Designing a nanobody against a bacterial thiol peroxidase

How does a binder cover a surface that is partly oily and partly polar? The site on this thiol peroxidase from the Terrabacteria group, made mostly of loops and strands, mixes nonpolar side chains with charged ones and exposed backbone. Burying the nonpolar groups is generally rewarding, but polar groups that lose their water need new partners. Everything said here about structures and binding comes from computed predictions, not measurements.

The target sequence: MSERTVAFRDTQLRVLGDALQPGDKAPEVELATGFLTKSKLLADTAGKIRLVSVVPSIDTSVCDAQTRRMNQEAANLGERVVVVTVSVDLPMAQKRWCGAAGVEHVLMLSDYLNLDFGKAYGTAVPDLGAEQRSIFVIDADDVIRYVEYVPGIGQHPNYDAALAAVRALL

The starting nanobody: QVQLVESGGGLVQAGGSLRLSCVVSGSVSNVRALGWYRQAPGKQRELVAAIHINGRLYYVDSVKGRFTISKDNAKKTVYLQMNSLKPEDTADYFCNLIRWDDDGGFVWGQGTQVTVSS

Predicted complex (target, then binder):
């Protein structure tokens, strides 16, 4: 079985879990929305197309740009789509970032407790305690329709391909 | 500018204990993780234990319940307490620090050898 990795600088880091593929049933996970509050990724977005943007940490420049791009796109995708950002940042750090950045159209979910999203979606990078940059499009029937595992932590995802996948479902 | 110096390795009989120390010197910023890695002869270097920026601890399955990572910020030291040692734990052990920004990436120590005899 080949080992999954992601590039960080000039080093390849192990990524835990199996890669998901289009056609797979999306795993249900519970993520933090606040200090004592949680949300189920699928059940609490039932009936929606989910554009799930996964970033290693909201505080880095590429993660900042990715989230701002997704926020901009969310304003234009309509009510059938929910745009979600997942990171391992504490929910209060995510909230502070959103306030400072003026981000209003993205649902911020935190995987800080146990990396449950990272384990289920195959994005966990134990060296960093963070997620591999990735994008998932999950249709209203909880089926994965698009997935990208970005091969380098510092690389941008293919935004156009992800958005095309969302629009194909509208 | 950041240096990591490990100590505490040596020869120990199976079932024994060792405590590894890693002293961090220099100016340290934007630390993502502090960790211990090991490399046995002919094998790839593997992450053994880590302390992440949010305080979460990670242990590879083979050491869970036997090894404990900790740090002392006043002494700028990272520890790996290794109990119930097995011959399979024989390896060079490396302290590691990961940074996000600037000249980011990995900072490695020179390593300390742990040999567990049966």

Residues are numbered sequentially along each chain, not by an antibody scheme. At the start, the binder's CDR3 lies against target F8, while CDR1, CDR2 and framework residues Y37 and L47 meet the target loop from P126 to G129. Each trial makes one mutation in the binder and is compared with the incumbent, the best design so far.

What does R99S do in CDR3? It is predicted to be harmless, though no improvement, so the incumbent stays. Arginine and serine both merely graze target F8, which suggests that the long, charged side chain contributes little to the interface.

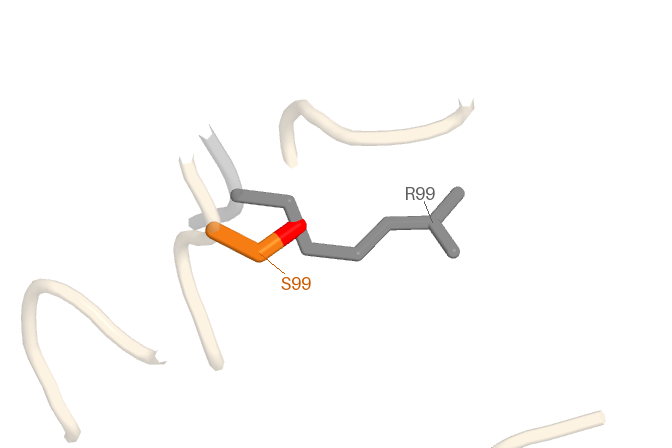
R99S, with no target residue close enough to draw; in the close-ups, the old side chain is gray, the new one orange and target residues blue. Here and below, any dashes link polar atoms that lie close in one sampled model; a bond that most other predictions lack is treated as absent in the text.

How does F106Y, later in CDR3, fare? It is predicted to destabilize the complex severely and is dropped. The phenylalanine rests against target F8, T11 and L13, whereas the variant yields no reliable binding pose. Tyrosine adds only a hydroxyl, which this largely nonpolar patch may be unable to accommodate.

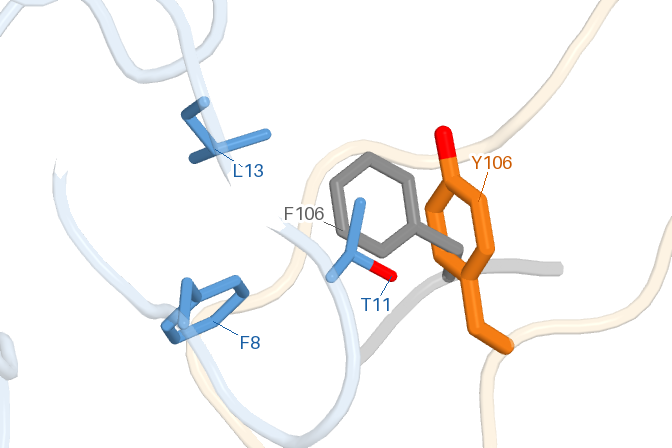
F106Y laid onto the earlier design's pose, with target F8, T11 and L13.

What about R56L in CDR2? This mutation is computed to be highly unfavorable and is not kept. The arginine hydrogen-bonds to the backbone of target Y112 and leans on L115. Leucine's side chain cannot donate a hydrogen bond, which may be why the model can no longer place the binder with confidence.

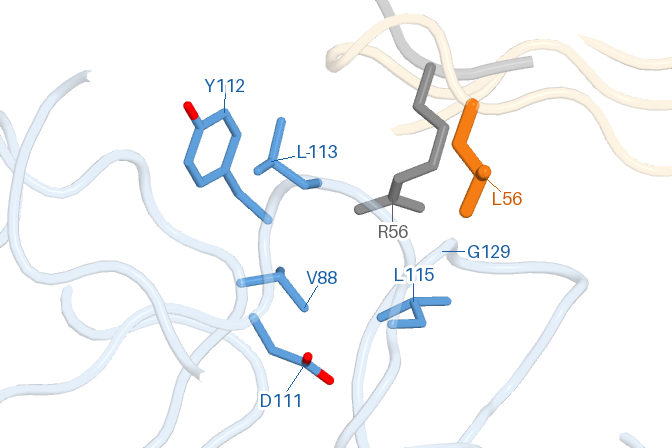
R56L among target V88, D111, Y112, L113, L115 and G129.

What follows from R32H in CDR1? It is predicted to diminish binding, so arginine stays. R32 lies against target L128 and hydrogen-bonds to the backbone of L128 and G129. Histidine keeps the L128 interactions but loses the bond to G129, plausibly through shorter reach. Binder W100 also trades target F8 for P56, and binder I98 loses its packing on D127.

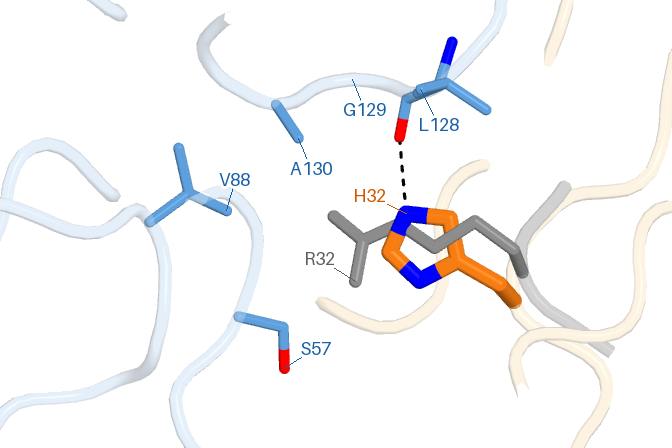
R32H with target S57, V88, L128, G129 and A130.

And R32L at the same position? It is predicted to be harmful and is set aside. Leucine makes none of arginine's hydrogen bonds and only brushes target F8 and L128, although binder W100 gains contact with I153. A long, flexible, polar side chain seems to suit this spot better.

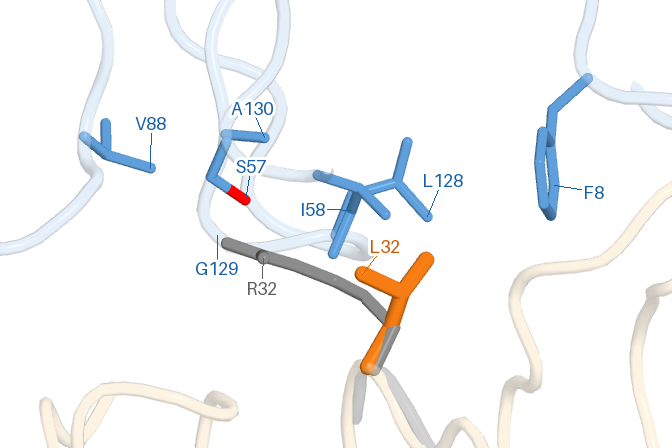
R32L with target F8, S57, V88, L128 and G129.

What happens with G105S in CDR3? Binding is predicted to diminish sharply, and the incumbent holds. The glycine hardly meets target F8 and R9, yet serine leaves no dependable pose. The contacts do not explain this; perhaps the loop needs a backbone shape that glycine adopts most easily.

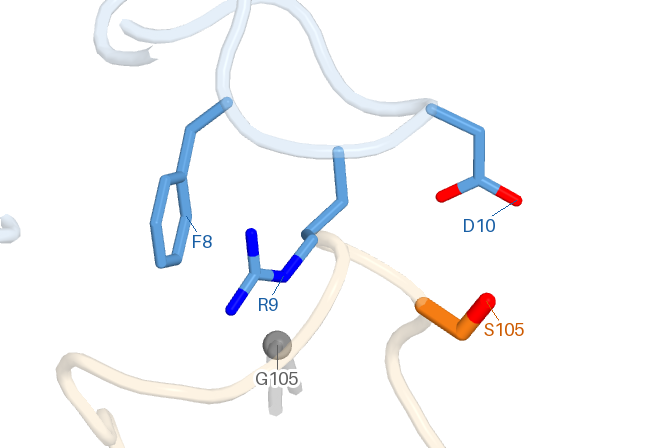
G105S laid onto the earlier design's pose, with target F8, R9 and D10.

How does the complex respond to W100L in CDR3? The mutation is predicted to boost binding, and this design becomes the incumbent. Tryptophan sits on target F8, with its backbone hydrogen-bonded to R9. Leucine gives up that bond but nestles against both F8 and L128. New hydrogen bonds also join binder N54 to the backbone of target Y112, and binder D102 to target S61. The smaller side chain may let the surrounding loops settle more closely.

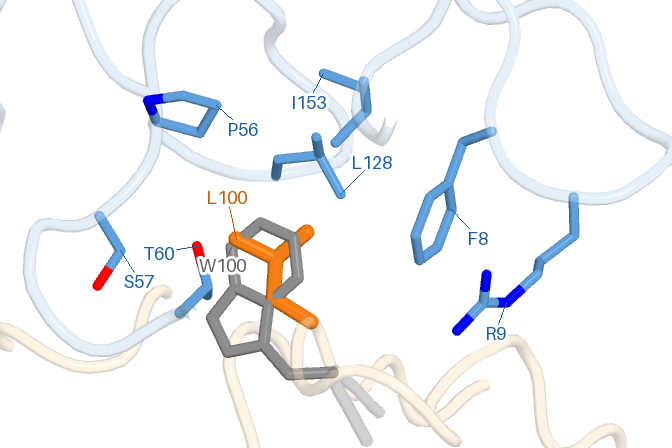
W100L with target F8, R9, P56, T60, L128 and I153.

With L100 in place, what does G104L do in the same loop? It is computed to be very unfavorable and is discarded. Leucine keeps glycine's backbone hydrogen bond to target R9 and adds packing on F8 and R9, but binder D101 and D102 lose their backbone bonds to R9. The added contact may come at the cost of disturbing the loop.

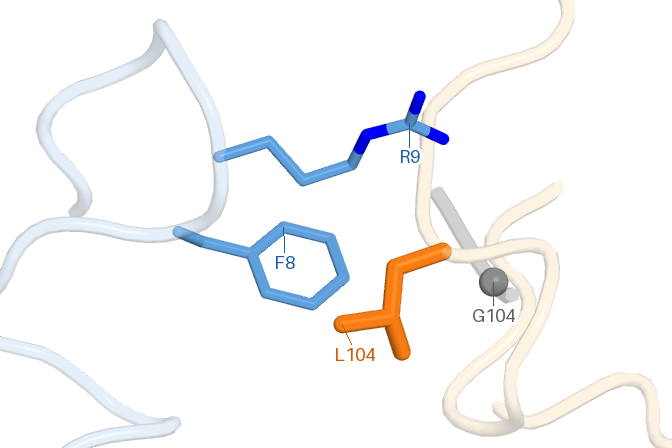
G104L beside target F8 and R9.

What is the effect of H52T in CDR2? It is predicted to destabilize the complex greatly, so histidine remains. H52 touches target G129 and hydrogen-bonds to the backbone of P126 and G129, while the threonine variant has no convincing pose. Threonine is polar too, but probably too short to span those backbone groups.

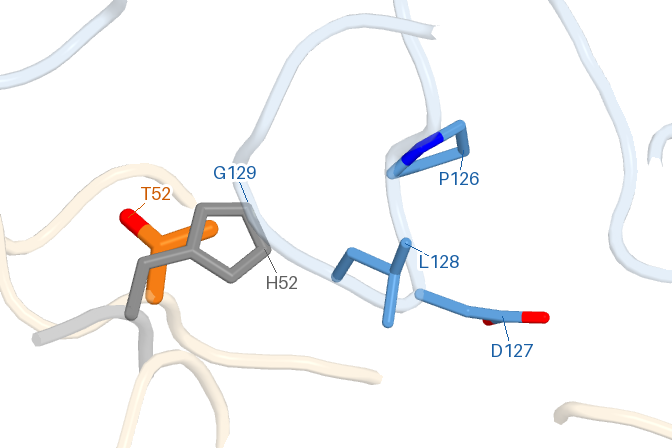
H52T with target P126, D127, L128 and G129.

Where does D102L, in CDR3, lead? It is predicted to be very harmful and is not carried forward. Leucine preserves the backbone hydrogen bond to target R9 but cannot replace aspartate's bond to S61. Binder H52 also loses its bond to the G129 backbone, while binder N54 gains one to the V88 backbone. Losing these established polar links likely outweighs the gain.

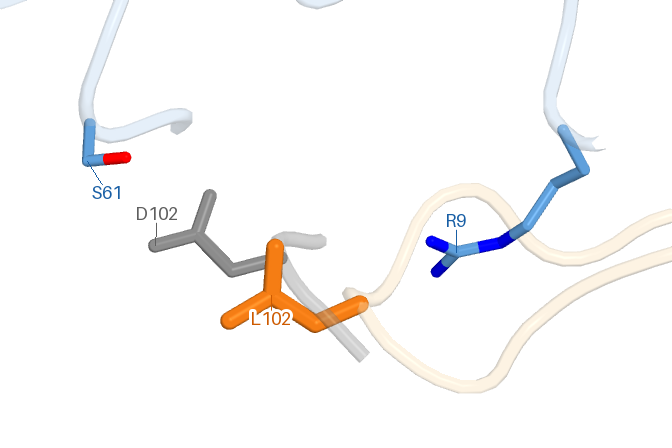
D102L near target R9 and S61.

Does D102T behave differently? It is predicted to diminish binding, though less severely, and aspartate stays. Again the backbone bond to target R9 survives and the bond to S61 disappears. Polarity alone seems insufficient: the reach or charge of the carboxylate probably matters.

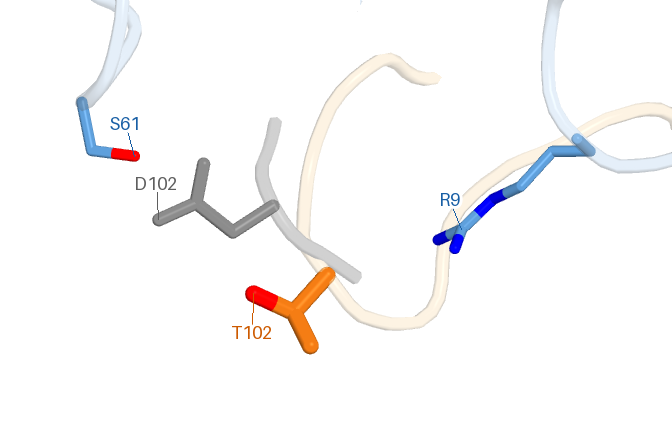
D102T near target R9 and S61.

Back in CDR1, what comes of R32Y? This trial is computed to be strongly unfavorable, leaving the incumbent unchanged. By now arginine simply lies against target L128, and tyrosine extends that contact to S57 and A130. However, binder N54 switches its hydrogen bond from the Y112 backbone to that of V88, and binder D101 loses its backbone bond to R9. The rigid ring may nudge the binder out of position.

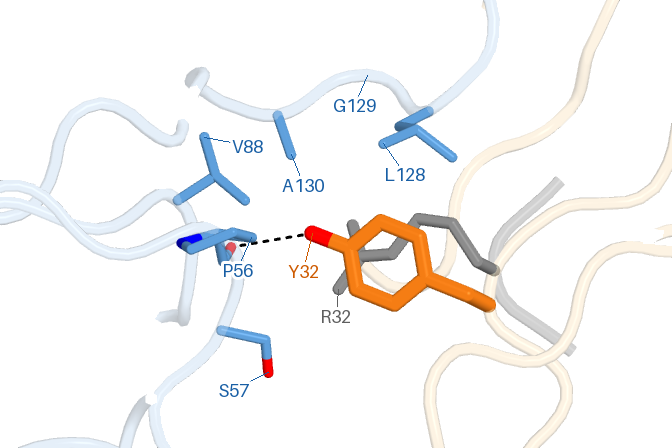
R32Y among target P56, S57, V88, L128, G129 and A130.

How does F106I in CDR3 turn out? It is predicted to stabilize the complex and gives a new incumbent, carrying L100 and I106. Isoleucine keeps phenylalanine's packing on target F8 and T11 but no longer reaches L13. The contacts alone do not account for the gain, though a compact, wholly nonpolar side chain may fit more comfortably.

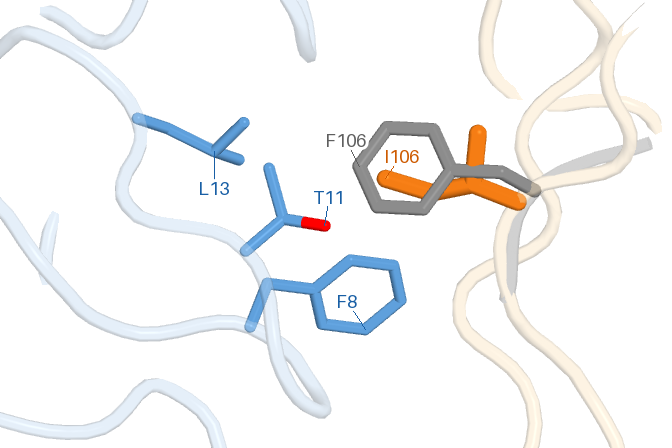
F106I with target F8, T11 and L13.

What does D102Y do to this design? The mutation is predicted to be harmful and is left behind. Aspartate now hydrogen-bonds to both the side chain and the backbone of target S61. Tyrosine retains the backbone bond to R9 but merely rests against S61. Every replacement tried here loses hydrogen bonding to S61, which points to that link as aspartate's contribution.

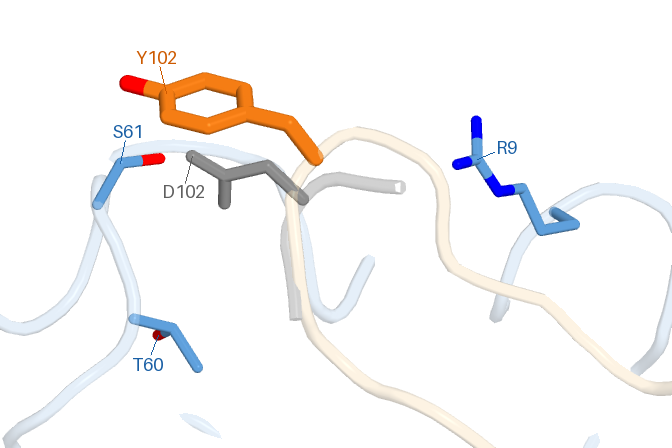
D102Y with target R9, T60 and S61.

What about I106T in CDR3? A large loss of binding is predicted, so isoleucine is retained. Its packing on target F8 and T11 gives way to a complex that cannot be modelled with confidence. Threonine is branched like isoleucine but, like tyrosine, carries a hydroxyl, suggesting that this patch disfavors polar groups.

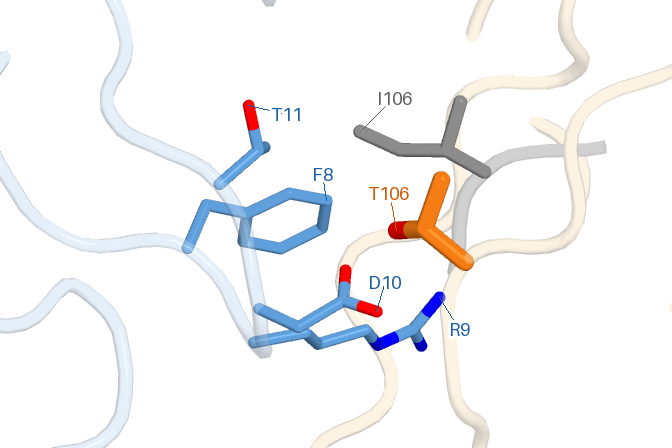
I106T with target F8, R9, D10 and T11.

How does L100A, in the same loop, compare? It is predicted to destabilize the complex markedly and is dropped. Alanine loses leucine's contacts with target F8 and L128 and only skims T60. Taken with the tryptophan result, this suggests a space best filled by a medium-sized nonpolar side chain.

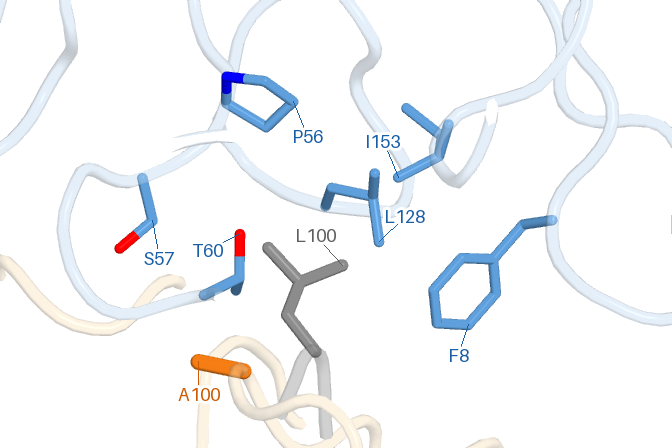
L100A with target F8, P56, S57, T60, L128 and I153.

What happens when I98K enters CDR3? It is computed to be deeply unfavorable, and the incumbent stands. Isoleucine fits against target F8, D127 and L128, while lysine produces no trustworthy pose. Although D127 offers an opposite charge, burying lysine's amino group beside F8 and L128 probably costs too much.

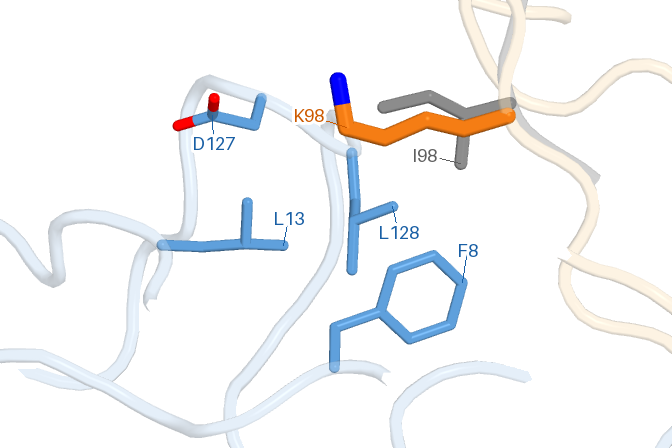
I98K with target F8, L13, D127 and L128.

And G104Y, also in CDR3? It is predicted to leave binding about the same, so glycine is kept. Tyrosine maintains the backbone bond to target R9 and adds packing on F8, R9 and I153. Meanwhile binder L100 loses contact with L128, and binder D102 loses its backbone bond to R9, so gains and losses may cancel. Size alone cannot explain why leucine fared so much worse here, although it was tried before F106I.

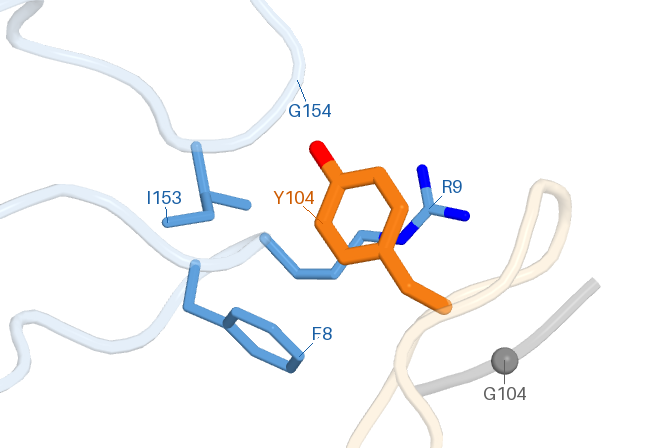
G104Y with target F8, R9, I153 and G154.

The best design overall carries W100L and F106I. It is predicted to bind far better than the starting nanobody, and its interface is modelled with confidence.

Its sequence: QVQLVESGGGLVQAGGSLRLSCVVSGSVSNVRALGWYRQAPGKQRELVAAIHINGRLYYVDSVKGRFTISKDNAKKTVYLQMNSLKPEDTADYFCNLIRLDDDGGIVWGQGTQVTVSS

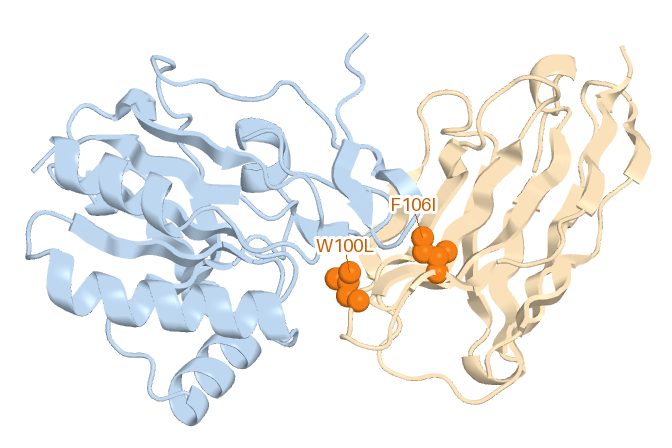
The whole final complex, with the target pale blue, the binder pale orange and the side chains changed by W100L and F106I as orange spheres.

What, then, does this target want? The predictions favor medium-sized, branched, nonpolar side chains around target F8: binder I98 and L100, which also meet L128, and I106, which also meets T11. Around these they favor well-placed hydrogen bonds, from binder H52 to the P126 and G129 backbone, R56 to the Y112 backbone, and D102 to S61. Binder N54 bonds to the Y112 backbone as well, Y37 to D127, and L47 and Y58 cover P126, but these positions were not varied. The CDR3 backbone at D102 and G104 holds target R9. Arginine is preferred at binder position 32 and glycine at 105, while 99 tolerates serine.

The predictions argue against a positive charge at binder position 98, a hydroxyl at 106, a tiny side chain at 100, leucine at 104, and giving up the hydrogen-bonding side chains at 52, 56 and 102. They also discourage adding bulk simply for more contact, since the larger side chains tried at 32 and 104 gain packing only to disturb interactions elsewhere.